# Design review: a nanobody against a Burkholderiales phage tail assembly chaperone

The starting design is a nanobody (VHH) that sits against its target, a phage tail assembly chaperone from Burkholderiales, with all three CDR loops. Both the structures and the binding effects described here are computed rather than measured, and they may be mistaken.

Target sequence: MFNLTPSETFKETVKIQVKTESGSWREESFTAIFQRSDEERRQELHNKPFAEVVEEFLVGWEMKDLQRMPVEFTPDNKAAFMRLPAAVRETAITYLRTNAGAKEKN

Starting design: EVQLVESGGGLVQPGRSLTLSCAASGFVFIVYKMGWYRQAPGKQRELVAAISSGGTNYADSVKGRFTISRDNAKNSIYLQMNSLRPEDTALYYCAAQLFLVEFKYWGQGTQVTVSS

Computed backbone of the complex, before any changes:
């Protein structure tokens, strides 16, 4: 997914809870690059599976793995990402919240 | 099922070289970060080298002496170990890890012994 018009995309931090081998939880984050959708499409998205939302609207990322090595946005890596339920859920929720005009409060 | 099979360990004299190999199966190889870890007697397992599409990473103690490489067509990684020292003596493990997942798959290990 290349050559996107900058005015038609936006960046948001996605936070994901990752379970450690010891059974505790750790928060990881990455910067998602999302494609905007118009009002009609936006209203439809609330009825769609999270995977469908992420597949269509996640068009890039700035991501590092758990040892801080870069993870490129490639078709293969996106496919692997799509197999991680917590990552897909949190990414879709972030998109739906921010694409509706609301910013994440910090 | 995931399999990681190491080979190439052995007994060598200080200053010599060895190449370790790890053959992988059971997962989409290209999206996994692959790595070599080692565990010396009485010590914890430590990272030696890692390789992913995002690059390579080395422990300070092996920089300039060891080189990790990857052959995606053979689903394999290698560790070229040059200028071996007695302190490199350890059981060497291959590992595979997907980004955002803490769990690692491990091989059984191959022994490297560096001694006069």
């Amino acid at each position: 997914m290349f050559n996107l018009t900058p005015s038609e995309t936006f960046k948001e931090t996605v936070k994901i809870q990752v379970k450690t081998e010891s059974g505790s939880w750790r928060e990881e984050s990455f910067t998602a690059i999302f494609q905007r959708s118009d009002e009609e499409r936006r209203q439809e998205l609330h009825n769609k599976p999270f995977a469908e939302v992420v597949e269509e609207f996640l068009v890039g990322w700035e991501m590092k793995d758990l040892q801080r090595m870069p993870v490129e946005f490639t078709p293969d890596n996106k496919a692997a990402f799509m197999r991680l339920p917590a990552a897909v859920r949190e990414t879709a929720i972030t998109y739906l919240r921010t694409n509706a005009g609301a910013k994440e409060k910090n | 099922e995931v399999q990681l099979v190491e080979s190439g360990g052995g007994l060598v004299q200080p200053g010599r070289s060895l190449t370790l190999s790890c053959a992988a199966s059971g997962f989409v190889f290209i999206v996994y970060k692959m790595g070599w870890y080692r565990q010396a007697p009485g010590k914890q397992r430590e990272l030696v080298a890692a390789i992913s599409s995002g690059g390579t990473n080395y422990a300070d103690s092996v920089k300039g002496r060891f080189t990790i490489s990857r052959d995606n067509a053979k689903n394999s990684i290698y560790l070229q170990m040059n200028s071996l020292r007695p302190e490199d003596t350890a059981l060497y493990y291959c590992a595979a890890q997907l980004f955002l997942v803490e769990f690692k798959y491990w091989g059984q290990g191959t022994q490297v012994t560096v001694s006069s």

Numbering runs sequentially along each chain, not by an antibody scheme. In CDR3, binder Phe99 lies in a pocket formed by target Trp61, Met63, Asp65, Val71, Asn77, Ala80 and Phe81. Binder Leu100 rests on target Met63 and Phe81, binder Val101 meets target Leu84, and binder Glu102 reaches the target's strands.

In CDR1, binder Ile30 and Val31 lean on the target helix carrying Asp76 and Ala80. Binder Lys33, along with Asn57 of CDR2, faces the target loop that includes Asp65, Gln67 and Met69.

## The target's strands and the loop around Met69

The first mutant carries E102Y in CDR3. The original glutamate lies against target Thr20 and forms a salt bridge with target Arg26. Our model estimates that the substitution boosts binding, and it is carried forward. Tyr102 gives up the salt bridge, but covers target Val18, Thr20 and Leu66 and hydrogen-bonds to target Glu28. A ring with a polar tip probably suits this patch, where nonpolar side chains lie beside charged ones.

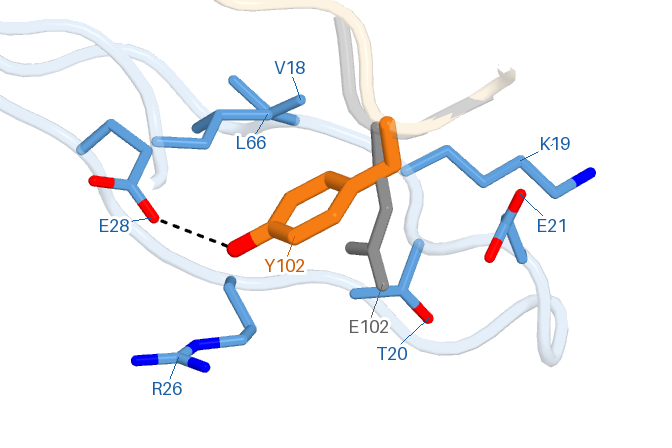
E102Y beside target Val18, Thr20, Arg26, Glu28 and Leu66, with the old side chain gray, the new one orange and target residues blue. These views use one predicted model apiece and draw its polar contacts as dashes; some don't hold up in repeat predictions, and the text doesn't count them.

S52F replaces a CDR2 serine that only grazes target Met69 and Pro70. The interface is predicted to become far weaker than in the best design so far. The mutant cannot be placed reliably on the target, so its contacts are unknown. A phenyl ring may be too bulky for the space beside this loop.

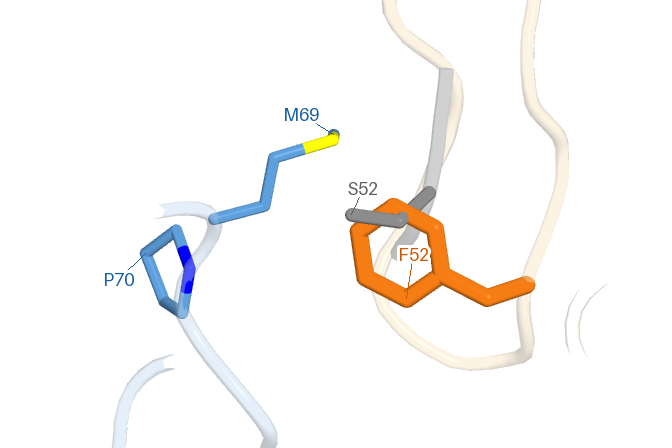
S52F beside target Met69 and Pro70.

Y102Q puts glutamine in place of the tyrosine that covers target Val18, Thr20 and Leu66 and bonds to Glu28. This binder is expected to hold the target far less tightly, and no dependable bound structure emerges. Glutamine has neither the ring's surface nor a charge to pair with target Arg26, which may leave it without a good anchor.

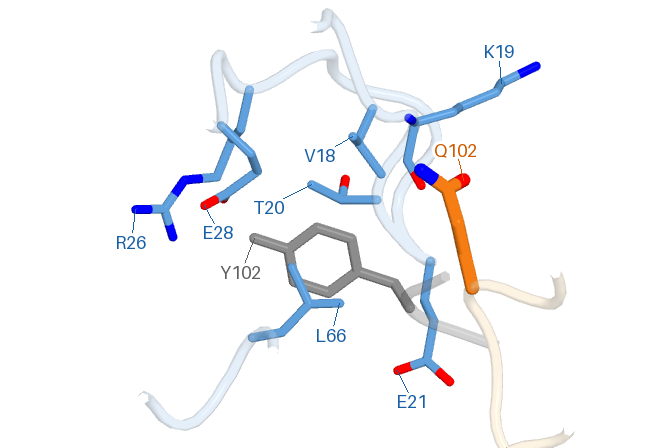
Y102Q laid onto the earlier design's pose, with target Val18, Thr20, Arg26, Glu28 and Leu66.

G55S adds a side chain to a CDR2 glycine that lies just within reach of target Met69. The model estimates that binding diminishes. Ser55 brushes target Met69 and Pro70 without gaining a firm contact. The contacts do not explain the loss, though glycine may allow a turn that is harder for serine to adopt.

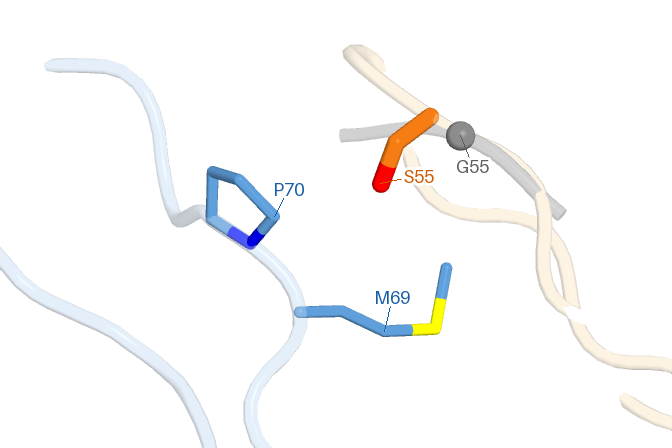
G55S near target Met69 and Pro70.

Q97T shortens a CDR3 glutamine that hydrogen-bonds to target Gln67. Under this substitution the computed interface becomes far weaker, and the binder's placement is uncertain. Threonine is probably too short to keep the bond, and its branch next to the backbone could also disturb the base of CDR3.

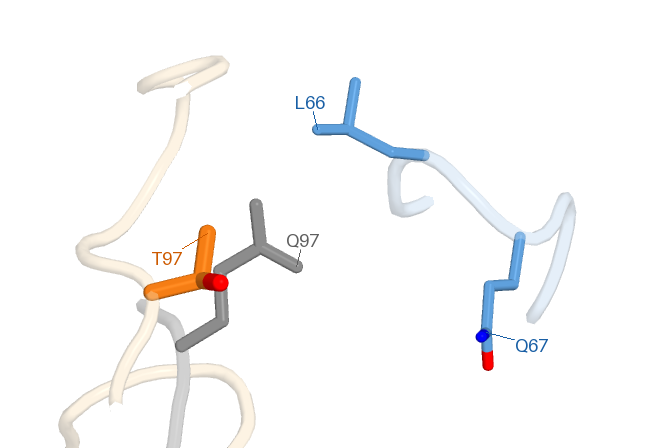
Q97T beside target Leu66 and Gln67.

N57P changes a CDR2 asparagine that, in the best design so far, touches target Met69 only lightly. The mutant is predicted to bind far less tightly, with no trustworthy pose. So slight a contact is unlikely to account for the drop. Proline restricts the backbone and removes its amide hydrogen, so it may distort CDR2.

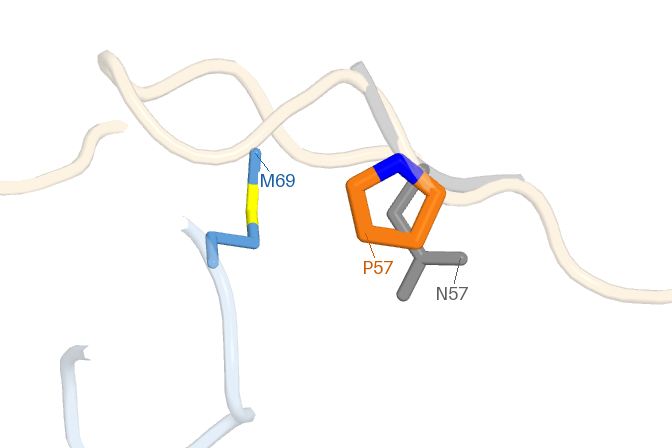
N57P laid onto the earlier design's pose, with target Met69.

S52N returns to the binder serine at the edge of target Met69 and Pro70. By the model's estimate binding improves, and S52N/E102Y becomes the best design so far. Asn52 hydrogen-bonds to the backbone of target Pro70, while the bond from binder Gln97 to target Gln67 drops out. The amide seems long enough to reach the loop without the bulk of phenylalanine. Since the design improves without the Gln97 bond, losing that bond may not fully explain the Q97T result.

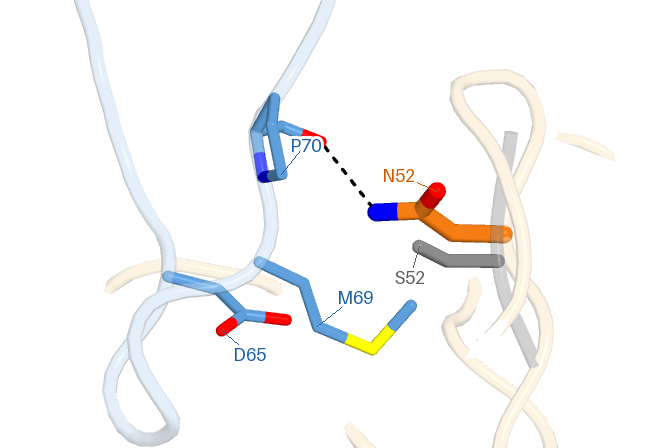
S52N beside target Asp65, Met69 and Pro70.

## The edges of the interface

V28T swaps a CDR1 valine that has no lasting target contact for a polar residue of similar shape. The modelled interface becomes neither clearly stronger nor weaker, and valine stays. Thr28 also stays clear of the target, which probably explains why its hydroxyl matters so little.

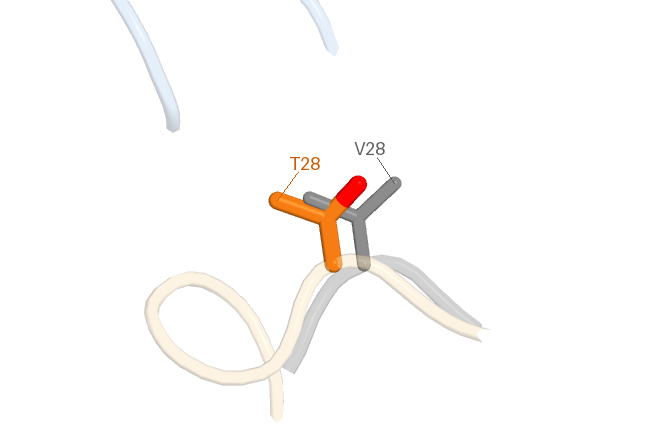
V28T, with no target residue close enough to be drawn.

Y102I puts a branched aliphatic side chain where tyrosine meets target Val18, Thr20, Leu66 and Glu28. This binder is expected to bind less tightly than the best design so far. Ile102 still lies on Val18, Thr20 and Leu66 but cannot hydrogen-bond to Glu28. That suggests nonpolar packing supplies only part of the tyrosine's value.

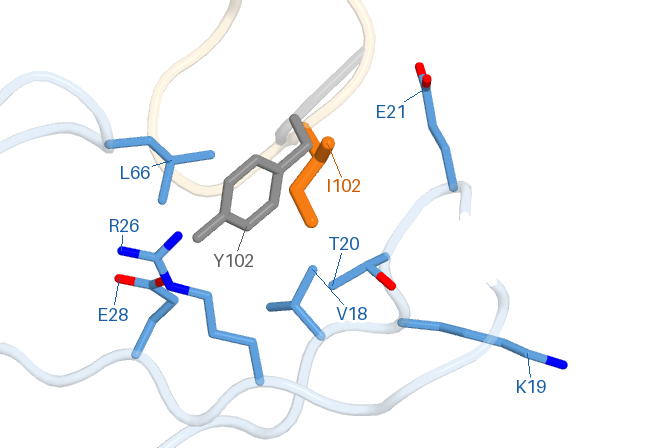
Y102I beside target Val18, Thr20, Glu28 and Leu66.

A50I enlarges a CDR2 alanine that skims target Met69. The model estimates reduced binding. Ile50 now presses on Met69, but binder Asn57, which rests against that methionine in the best design so far, loses its contact. The larger residue appears to displace a neighbor instead of filling empty space.

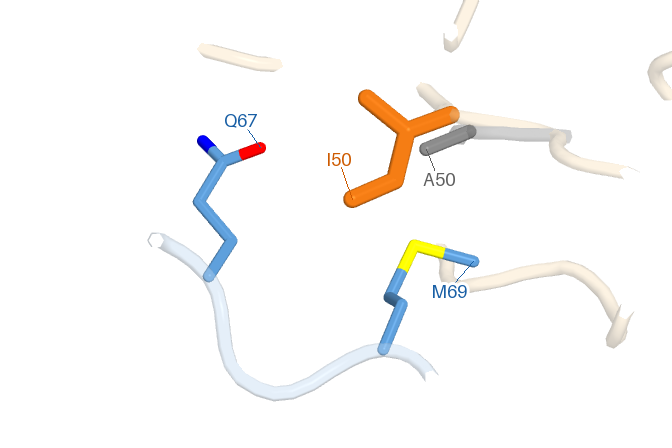
A50I beside target Gln67 and Met69.

## The pocket at Met63 and Phe81

F99L removes the CDR3 ring that sits among target Met63, Asp65, Val71, Asn77, Ala80 and Phe81. The predicted interface becomes far weaker, and the model finds no convincing bound arrangement. Leucine is hydrophobic too, so the pocket probably needs the size and flat shape of an aromatic ring.

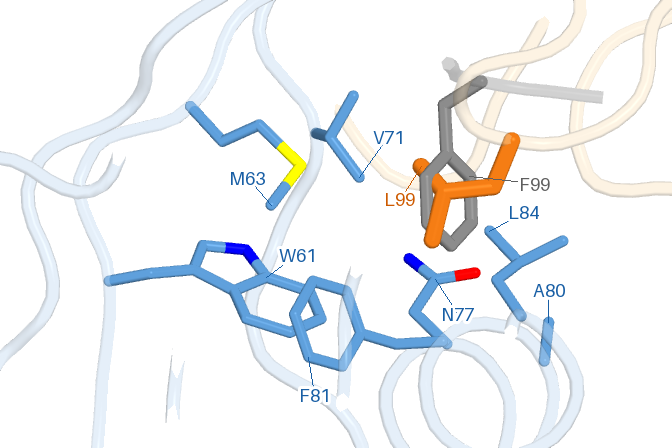
F99L among target Trp61, Met63, Val71, Asn77, Ala80 and Phe81.

F99Y adds a hydroxyl to the same ring, between the target's Met63 loop and Phe81 helix. The mutant is predicted to bind less tightly. Tyr99 keeps most of the packing and hydrogen-bonds to the backbone of target Asn77 and Phe81, but binder Leu100 loses its contacts with target Phe81 and Leu84. Making room for the hydroxyl likely shifts CDR3 at a cost the new bonds do not repay.

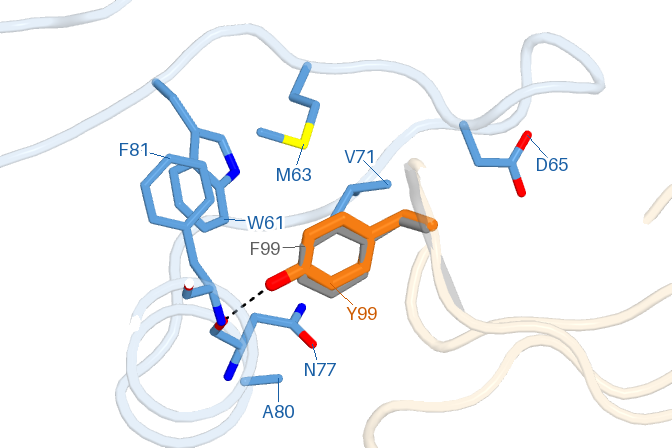
F99Y among target Met63, Asp65, Val71, Asn77, Ala80 and Phe81.

L100I moves the branch point of the CDR3 leucine that contacts target Met63, Phe81 and Leu84. Our model estimates a large loss of binding. Ile100 retains only Leu84, and an added contact between binder Tyr102 and target Glu28 does not compensate. Leucine branches farther from the backbone, which probably lets its tip fill the space by Met63 and Phe81.

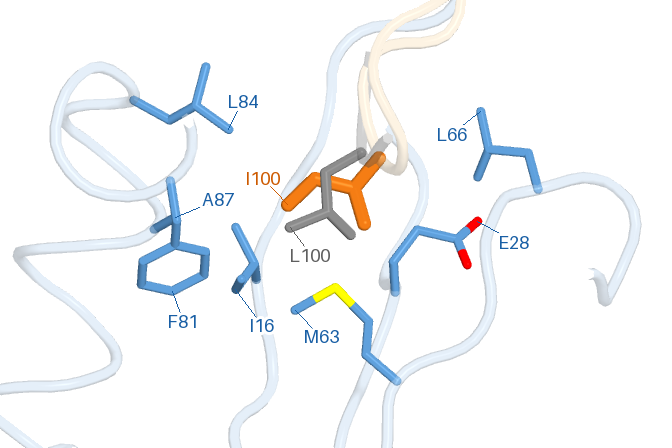
L100I beside target Met63, Leu66, Phe81 and Leu84.

## The charged rim at Glu72, Glu21 and Arg26

S53K brings a long, positively charged side chain to a CDR2 position where serine makes glancing contact with target Glu72 and Asn77. The interface is computed to become far weaker. Lys53 only brushes target Glu72 and Thr74 and forms no salt bridge, while binder Leu98 gains a contact with target Leu84. These changes do not explain so large a loss, but they show that a nearby acid does not guarantee a charge pair.

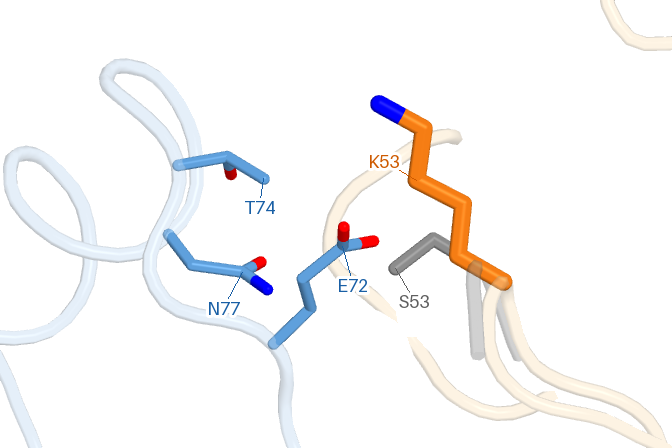
S53K near target Glu72, Thr74 and Asn77.

Y102P places proline in CDR3, where tyrosine spans target Val18, Thr20 and Leu66 and bonds to Glu28. The binder is expected to hold the target less tightly. Pro102 keeps Val18 and Thr20 but reaches neither Leu66 nor Glu28. Elsewhere, binder Phe99 picks up target Trp61 and binder Val101 picks up target Leu84, apparently too little to offset the lost packing and hydrogen bond.

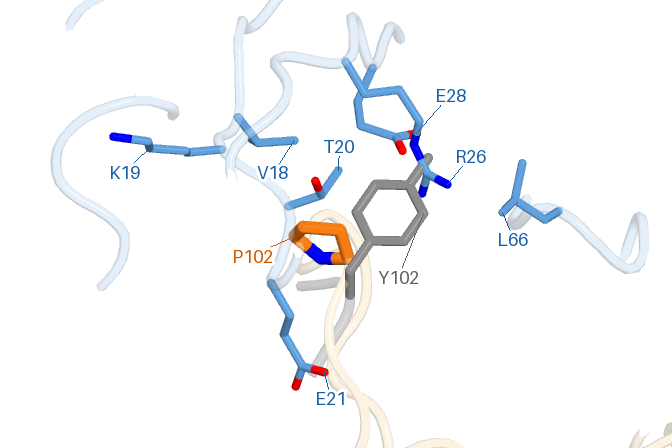
Y102P beside target Val18, Thr20, Glu28 and Leu66.

Y102D exchanges the same tyrosine, with its packing and its bond to target Glu28, for a short acid. The model estimates that binding is about unchanged, and tyrosine is kept. Asp102 touches target Thr20, forms a salt bridge with Arg26 and hydrogen-bonds to the backbone of Glu21, although that residue's negative charge lies close by. Polar contacts thus seem able to stand in for the ring. The starting glutamate lacks this backbone bond, which may be why aspartate matches tyrosine and glutamate does not.

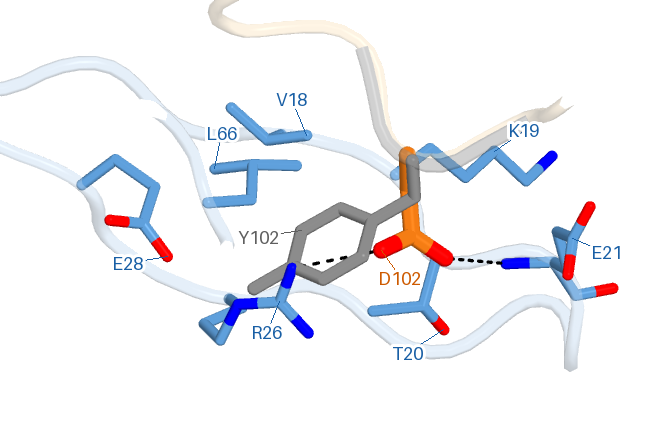
Y102D beside target Thr20, Glu21, Arg26 and Glu28.

## The loop from Asp65 to Met69

N57D gives a negative charge to the CDR2 residue resting on target Met69. The predicted interface is about as strong as before, so asparagine stays. Asp57 lies against Met69 just as the amide does. Taken with the proline result, this suggests that shape and backbone geometry matter more here than charge.

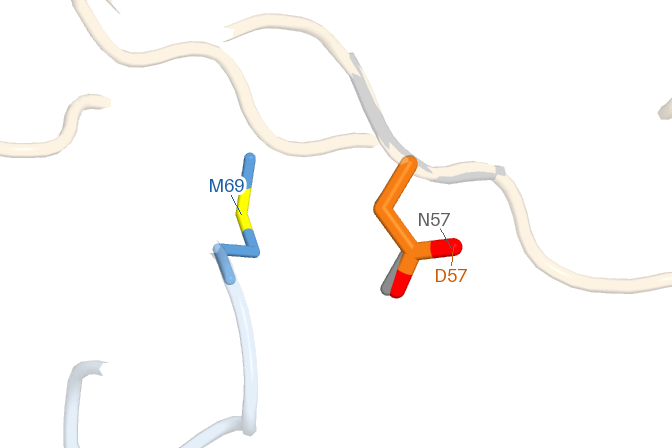
N57D beside target Met69.

K33T shortens the CDR1 lysine that lies along target Asp65 and Met69, forming a salt bridge with Asp65 and a hydrogen bond with Gln67. This binder is predicted to bind more tightly, and the substitution is carried forward. Thr33 hydrogen-bonds to Asp65 and sits against both Asp65 and Gln67. Around it, binder Ala50 now meets target Gln67, binder Asn52 bonds to target Asp65, and binder Asn57 bonds to the backbone of target Gln67. The smaller side chain probably lets the target loop settle closer to CDR2, outweighing the lost salt bridge.

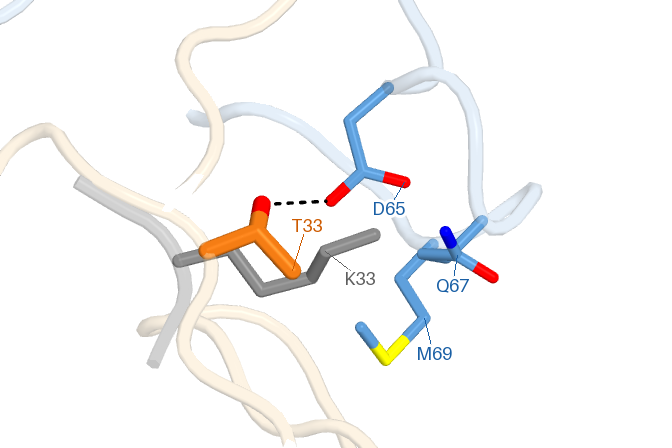
K33T beside target Asp65, Gln67 and Met69.

## The whole interface

The best design overall is K33T/S52N/E102Y. It is predicted to bind far better than the starting design, and its interface is modelled with confidence. In that model, binder Gln97 and framework Tyr37 both hydrogen-bond to target Gln67, and binder Lys104 forms a salt bridge with target Glu21.

Final design: EVQLVESGGGLVQPGRSLTLSCAASGFVFIVYTMGWYRQAPGKQRELVAAINSGGTNYADSVKGRFTISRDNAKNSIYLQMNSLRPEDTALYYCAAQLFLVYFKYWGQGTQVTVSS

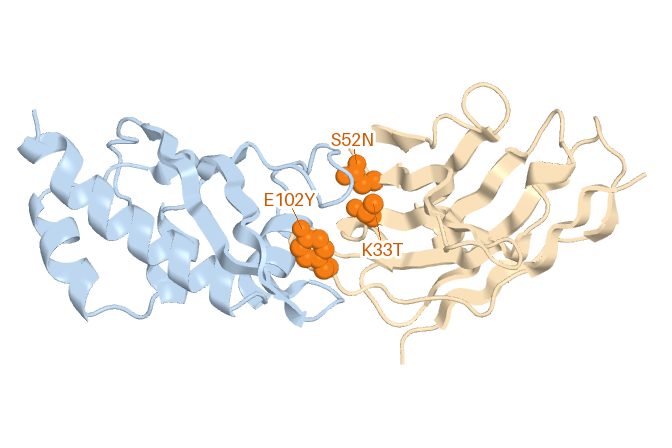
The whole final complex, with the target pale blue, the binder pale orange and the side chains that differ from the start as orange spheres.

The predictions favor a closely fitted hydrophobic center, with binder Phe99 and Leu100 against target Met63 and Phe81. Even conservative replacements at these positions lower predicted binding. On the target's strands, binder position 102 does best with a well-placed polar contact, either from tyrosine that packs and reaches target Glu28 or from aspartate that engages target Arg26 and the Glu21 backbone. Glutamate, isoleucine and proline fare worse there, and glutamine far worse.

Along the target loop from Asp65 to Pro70, the predictions favor compact polar binder residues: threonine at 33, asparagine at 52, and asparagine or aspartate at 57. They also favor keeping binder Gln97, along with the small Ala50, Ser53 and Gly55. The changes to avoid in CDR2 are bulky hydrophobic side chains at 50 or 52, lysine at 53, serine at 55 and proline at 57.